Interviewer: One glutamine, on a helix of the bacterial phosphoribosylformylglycinamidine synthase subunit PurS, touches both chains of our starting antibody Fv.

The target is: MKIGVRVMPRKEVLDSQGRAVERTLRAHGKNLSHCRVGKYIELEIDEKDRQKALAKATEMCEFALHNPLIETYELEVL

The starting design is: VH: QVQLVQSGAEVKKPGSSVKVSCKASGGTLSRYGISWVRQAPGQGLEYLGEVFLKRGTTNYNKKFKGRVTITADKSTSTAYMELSSLRSEDTAVYYCARLELGPRGGLFNIAYWGQGTMVTVSS VL: DVVMTQSPLSLPVTLGQPASISCRSSQSLEFLGIKNALNWFQQRPGQSPRRLIYKISERDSGVPDRFSGSGSGTDFTLKISRVEAEDVGVYYCMQNLHFPFTFGQGTKLEIK

Structure prediction before any mutation:
Amino acid sequence: MKIGVRVMPRKEVLDSQGRAVERTLRAHGKNLSHCRVGKYIELEIDEKDRQKALAKATEMCEFALHNPLIETYELEVL
Amino acid sequence: QVQLVQSGAEVKKPGSSVKVSCKASGGTLSRYGISWVRQAPGQGLEYLGEVFLKRGTTNYNKKFKGRVTITADKSTSTAYMELSSLRSEDTAVYYCARLELGPRGGLFNIAYWGQGTMVTVSS
Amino acid sequence: DVVMTQSPLSLPVTLGQPASISCRSSQSLEFLGIKNALNWFQQRPGQSPRRLIYKISERDSGVPDRFSGSGSGTDFTLKISRVEAEDVGVYYCMQNLHFPFTFGQGTKLEIK
């Protein structure tokens, strides 16, 4: 079962990568209102039941794939 | 505001097929699926299967494997359920329902139901 | 498949009195820290099902606070503190841990 994980910084937390990208783009005349930088993780889970695969992916996210103090994540079935 | 609008009632003969549509509005395609559940007259609820609209991925209840086909048209946000080799026992109201996944992972769950489509199979 | 068993199947209640509906699953609804894969739906006469309770005890939007859910493992309960005329209908529990999702047989709530 393939599961996608979208990890983003929390909106109330400083996103230094997003700010650096904003500065670079604005310095070159590319206007934007905001930029947030995250990561996308693809998991192949040896589980045929979709709900159980999602439970396993959730456990992996809580264990190591995001820092809950500064990040959020969303799952999707691939 | 989430809405699921299903196609109209159908009367079918044994051995034929029926295809029911379910048009979804509202919400993000990548985060939801459409499930199909039926209810025979005076009976309980029975899960048929599901489709996830972003990629068209499906899951079927083994009980209906080989007779049910669930598809999606992402461009119109519409799911379809086709049931073949109809029998009188297939007379039921067929519901589509929206499957949603919470903001912090977890499990898909049924959030909202369509209005239902009556399918009557009679000889 | 996970069998969901409701009791009672028929529940005549006097207006203003409490009602309680039991739901039991044939397998635990706990897996890898997920402990709350039990939901309640209401189907009023002639209508589609409506979600009342999800995650065992969380009321859905617009659901009156006279509805509450509880339970764990394999045993779950829906309670209505004071039954009103609009509560007439059939109530279904549903588990969403194991595929396929399975429903209880339904409990028909009627006013005496």

How do they meet?

Designer: With each chain numbered sequentially, and only antibody residues marked VH or VL, that is Gln51. VH Leu107, VH Phe108, VL Asn96 and VL Phe101 surround it, while other VH residues reach the strand from Glu74 to Val77. All structures and binding changes here come from a prediction model, with nothing measured in the lab.

Interviewer: What does VH Arg104→Glu + VL Phe31→Trp do?

Designer: It is predicted to impair binding. VH Arg104 sits near the like-charged Arg10, and VL Phe31 lies against Lys52 and Ala55. The mutant cannot be placed reliably, so its contacts offer no explanation. The start remains the parent, our best design so far.

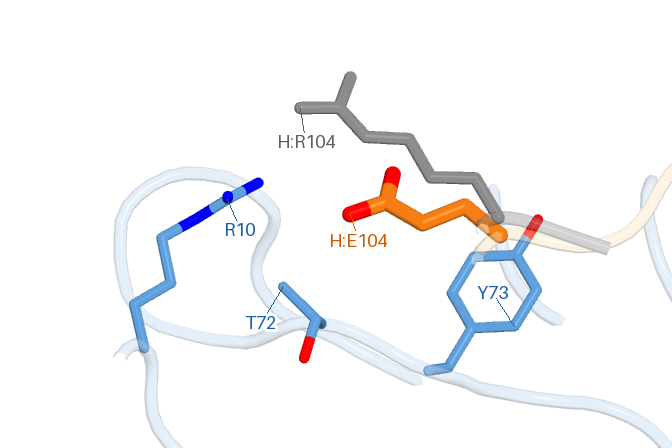
VH Arg104→Glu near Arg10, Thr72 and Tyr73, with the old side chain gray, the new orange and target residues blue. In every panel, a dashed line is a polar contact in that particular model; the description keeps to bonds found in a majority of the models.

Interviewer: And VH Gly33→Pro?

Designer: The modelled interaction gets stronger, making this the parent. Neither residue keeps a contact with the target, but VL Leu97 now touches Lys52. Proline may act indirectly by stiffening CDR-H1.

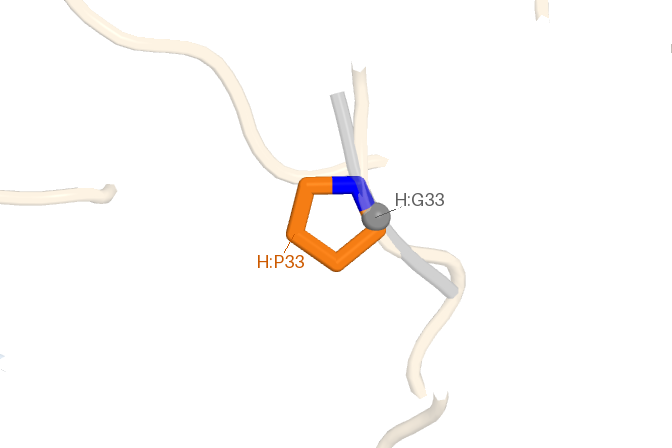
VH Gly33→Pro, with no target residue close enough to draw.

Interviewer: VH Phe108→Asn + VL Phe31→Tyr?

Designer: Predicted affinity is lower. The asparagine hydrogen-bonds to Arg50 but gives up the ring's contact with Val77. The tyrosine loses Lys56, and VL Leu97 leaves Lys52. Reduced hydrophobic packing is a plausible cause, though either substitution could be responsible.

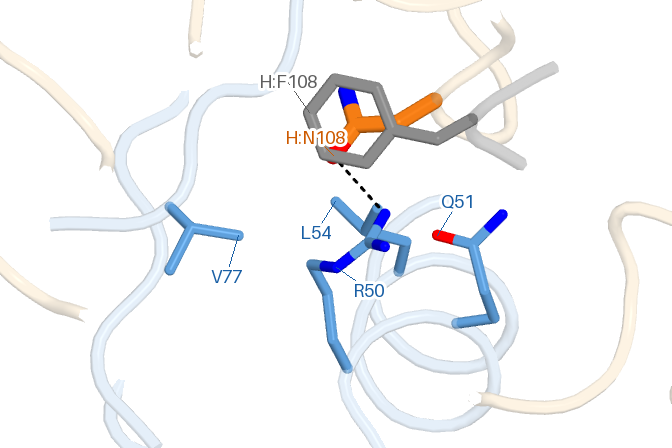
VH Phe108→Asn among Arg50, Gln51, Leu54 and Val77.

Interviewer: How about VL Asn96→Tyr + VL His98→Trp?

Designer: That is a far poorer predicted binder, with no dependable pose. In the parent, VL Asn96 has a backbone hydrogen bond with Gln51, and VL His98 bonds to Lys52. Two large rings may not fit this polar spot.

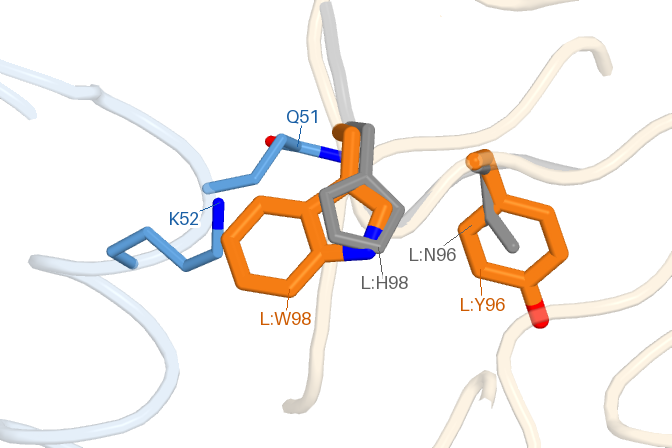
VL Asn96→Tyr + VL His98→Trp, overlaid on the parent's pose by Gln51 and Lys52.

Interviewer: VL Leu97→Arg alone?

Designer: It is less likely to bind, by the model. The leucine rests against Lys52, so arginine might bring charge repulsion, but the mutant's placement is too uncertain to confirm that.

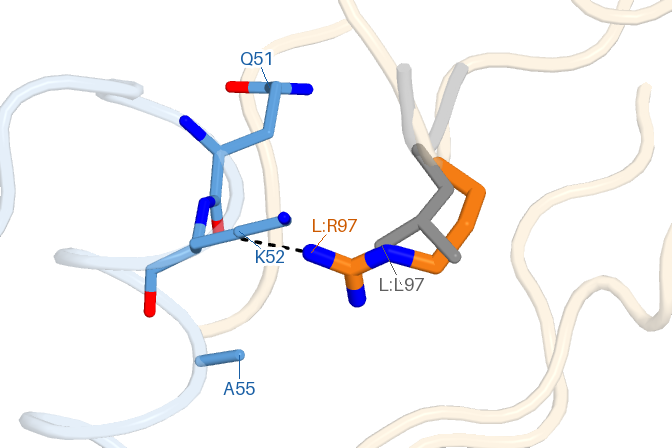
VL Leu97→Arg beside Gln51, Lys52 and Ala55.

Interviewer: VH Lys54→Gly + VH Gly105→Leu?

Designer: The modelled interaction gets weaker, and no clear pose emerges. The pair removes the lysine that salt-bridges Glu76 and adds bulk where glycine grazes Thr58, Tyr73 and Leu75. Either could matter.

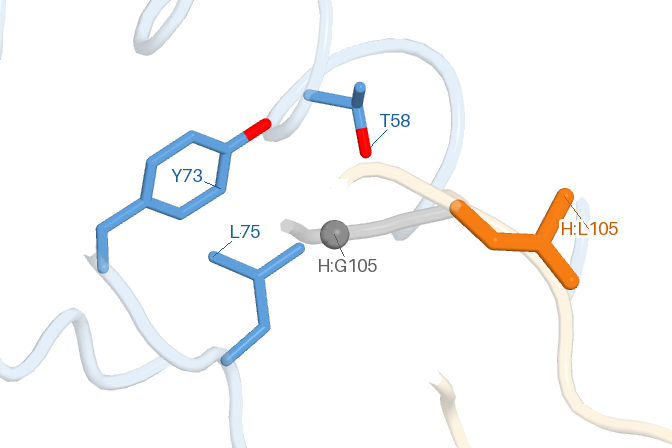
VH Gly105→Leu near Thr58, Tyr73 and Leu75.

Interviewer: What happens with VH Gly106→Arg + VH Phe108→Val?

Designer: Predicted affinity is lower. Arginine trades glycine's backbone hydrogen bond to Thr58 for bonds to Gln51 and Tyr73 and a salt bridge with Glu62. However, valine misses Leu54 and Val77, VH Leu101 leaves Leu54 and Leu75, and VH Leu107 leaves Ala55. The new polar contacts apparently cannot replace that packing.

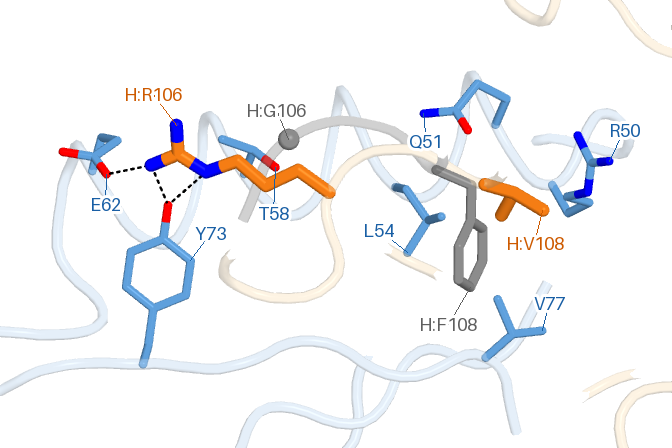
VH Gly106→Arg + VH Phe108→Val, with Leu54, Thr58, Glu62, Tyr73 and Val77.

Interviewer: And VH Gly106→Val by itself?

Designer: It is predicted to impair binding. Valine touches Thr58 without the backbone hydrogen bond, while VH Arg104 loses Glu62 and Tyr73, and VH Leu107 loses Ala55. Glycine probably permits a loop shape that positions its neighbours.

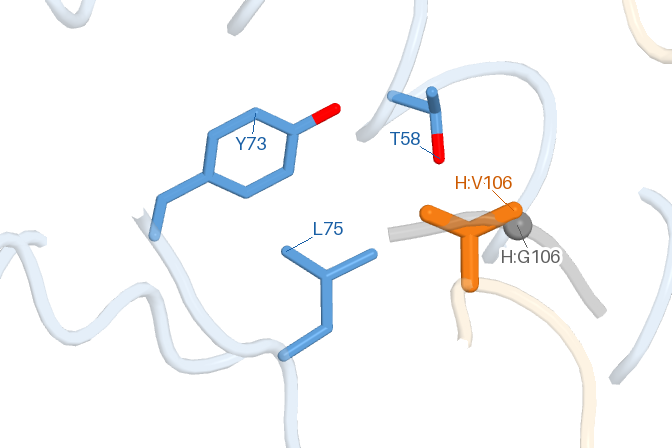
VH Gly106→Val beside Thr58, Tyr73 and Leu75.

Interviewer: VL Asn96→Lys?

Designer: The mutant is much less likely to bind, by the model, and has no reliable pose. This isolates the asparagine, suggesting that its place against Gln51 suits a short, neutral side chain.

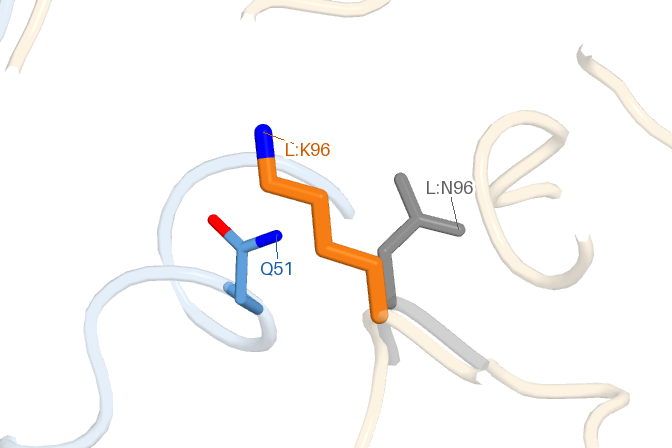
VL Asn96→Lys, overlaid on the parent's pose by Gln51.

Interviewer: VL Asp60→Ala?

Designer: Predicted affinity is essentially unchanged, so the parent stays. Neither residue holds the target. Elsewhere, VL Leu97 gains a backbone hydrogen bond with Lys52, and VL Phe31 loses Lys56.

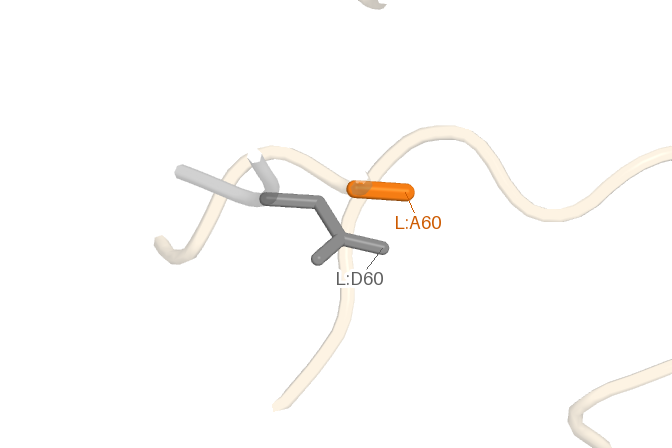
VL Asp60→Ala, with no target residue near enough to show.

Interviewer: What about VH Phe52→Arg + VL Asn96→Gln?

Designer: The modelled interaction gets far weaker, leaving the pose uncertain. The pair replaces a ring lying against Val77 with a charge and lengthens the residue bonded to Gln51. Their effects cannot be separated.

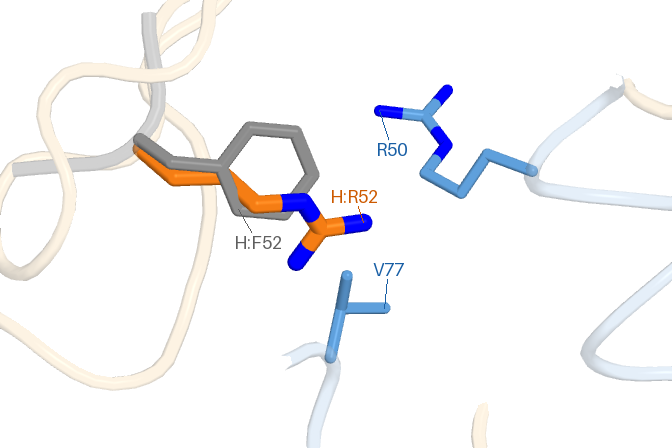
VH Phe52→Arg, overlaid on the parent's pose by Arg50 and Val77.

Interviewer: VH Pro103→Lys + VL Gly33→Ile?

Designer: This is a better predicted binder and becomes the parent. Where glycine only brushes Glu59, isoleucine lies across Thr58, Glu59 and Glu62. The lysine, like the proline, hardly reaches the target. Fuller coverage of the helix seems the likelier cause, though neither substitution appears alone.

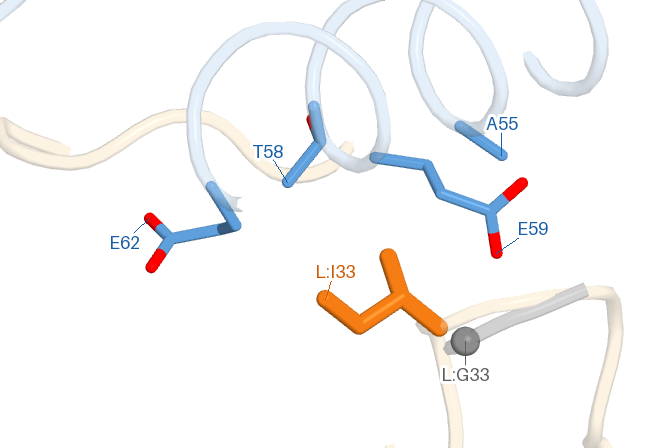
VL Gly33→Ile with Ala55, Thr58, Glu59 and Glu62.

Interviewer: VH Glu50→Lys + VH Arg104→Ile?

Designer: Predicted affinity is far lower, with no trustworthy pose. The parent pairs VH Glu50 with Arg50 and VH Arg104 with Glu62. The mutant can form neither salt bridge, and its lysine may repel Arg50.

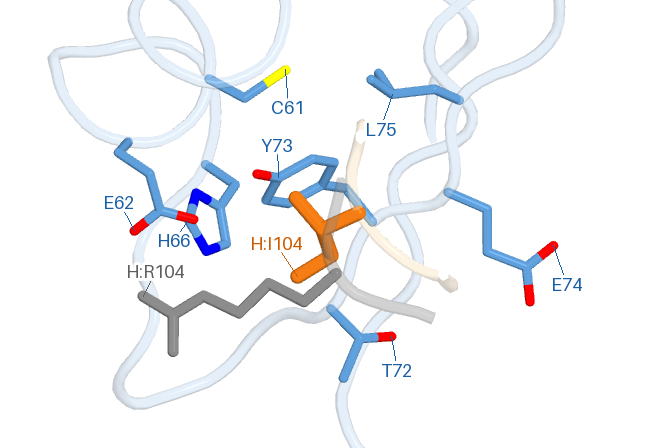
VH Arg104→Ile, overlaid on the parent's pose near Glu62, His66 and Tyr73.

Interviewer: And VH Lys54→Arg + VL Phe31→Tyr?

Designer: The pair is predicted to improve binding, and both carry forward. In this parent the lysine has no steady partner, whereas arginine salt-bridges Glu76, hydrogen-bonds to the Val77 backbone and touches Leu78. Tyrosine keeps the ring's contacts with Lys52 and Ala55, while VH Phe52 loses Arg50. Arginine's broad charged group may explain the gain, but tyrosine could contribute.

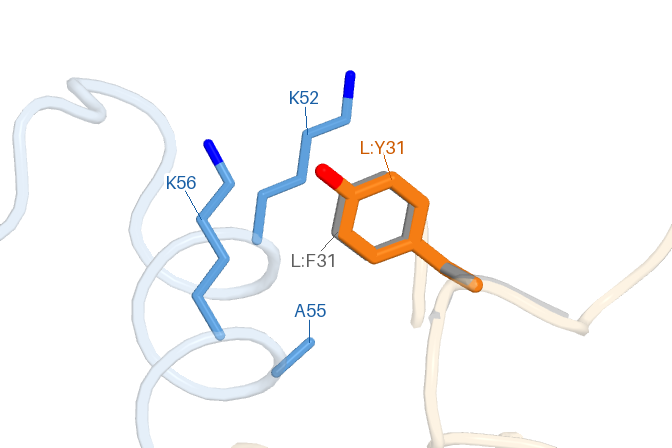
VL Phe31→Tyr beside Lys52, Ala55 and Lys56.

Interviewer: VH Leu99→Phe + VL Leu32→Ile?

Designer: It is a poorer predicted binder. Phenylalanine only skims Arg50, as leucine does. Isoleucine keeps Ala55 and Lys56 and adds Glu59, and VH Pro33 gains Arg50. These contacts don't explain the decline.

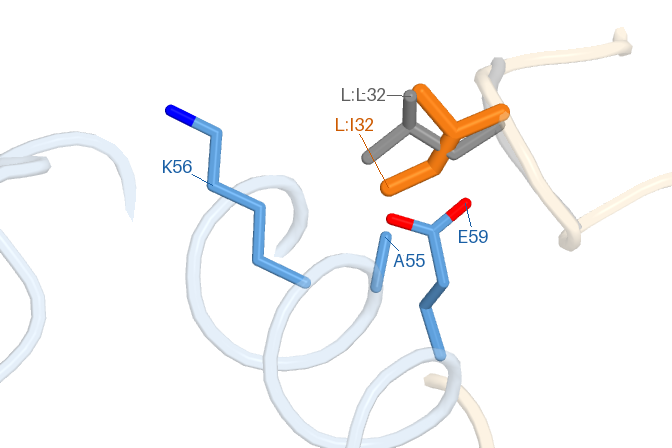
VL Leu32→Ile near Ala55, Lys56 and Glu59.

Interviewer: VH Arg55→Tyr + VH Arg104→Leu?

Designer: The modelled interaction gets weaker. Tyrosine bonds to the backbone of Val77 instead of Leu78, and VH Arg54 loses its own Val77 bond. Leucine gains backbone hydrogen bonds with Tyr73 and removes the charge near Arg10, but forfeits the Glu62 salt bridge. Which exchange costs more is unclear.

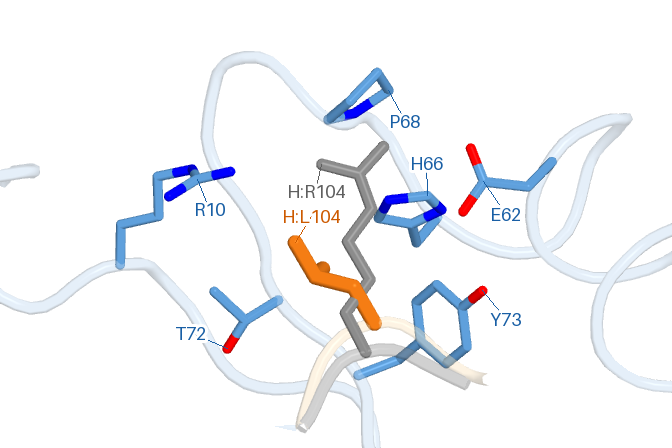
VH Arg104→Leu with Arg10, Glu62, Thr72 and Tyr73.

Interviewer: VH Arg104→Gly + VL Leu32→Gly?

Designer: Predicted affinity is higher, and both are kept. The Glu62 salt bridge goes, along with the charge near Arg10, while VH Gly104 and VH Gly105 make backbone hydrogen bonds with Tyr73. VL Gly32 gives up Ala55 and Lys56, and VH Phe52 regains Arg50. Flexibility may help the loops settle, but the VH Leu104 mutant also bonds to Tyr73, so those bonds alone don't account for the result.

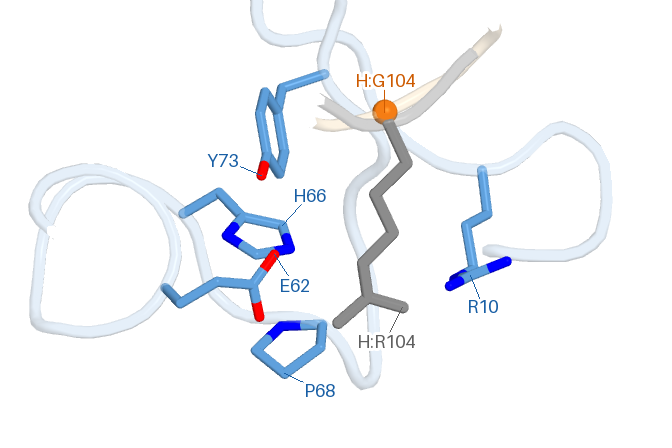
VH Arg104→Gly with Arg10, Glu62 and Tyr73.

Interviewer: Which design is best overall?

Designer: That mutant, a far better predicted binder than the start. It carries VH Gly33→Pro + VH Lys54→Arg + VH Pro103→Lys + VH Arg104→Gly + VL Phe31→Tyr + VL Leu32→Gly + VL Gly33→Ile.

Its sequence is: VH: QVQLVQSGAEVKKPGSSVKVSCKASGGTLSRYPISWVRQAPGQGLEYLGEVFLRRGTTNYNKKFKGRVTITADKSTSTAYMELSSLRSEDTAVYYCARLELGKGGGLFNIAYWGQGTMVTVSS VL: DVVMTQSPLSLPVTLGQPASISCRSSQSLEYGIIKNALNWFQQRPGQSPRRLIYKISERDSGVPDRFSGSGSGTDFTLKISRVEAEDVGVYYCMQNLHFPFTFGQGTKLEIK

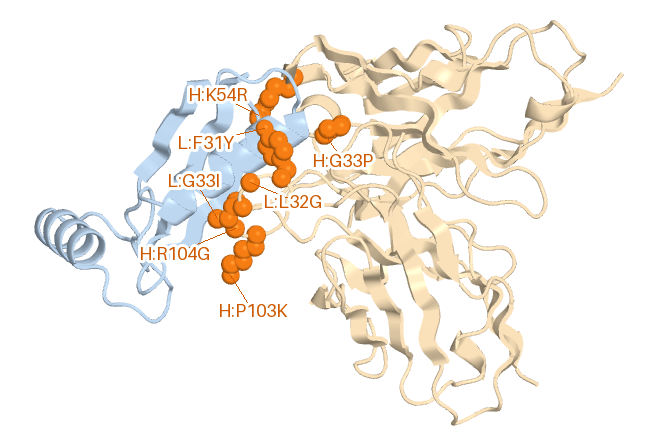
The final complex, with the target pale blue, the binder pale orange and changed side chains as orange spheres.

Interviewer: So what does this target want?

Designer: The predictions favor a hydrophobic centre, with VH Leu101, VH Leu107 and VH Phe108 covering Leu54, Ala55, Leu75 and Val77, and VL Asn96 holding Gln51. Around it they favor complementary charges, VH Glu50 for Arg50 and VH Arg54 for Glu76. Along the helix, the best design has an aromatic ring at VL 31 and isoleucine at VL 33. Glycines at VH 104 to 106 offer their backbone to Tyr73 and Thr58, and proline at VH 33 seems to help indirectly.

Single substitutions argue against lysine at VL 96, arginine at VL 97 and valine at VH 106. Paired ones, with less certainty about the cause, argue against shrinking VH Phe108, reversing the charge of VH Glu50 or otherwise enlarging VL Asn96.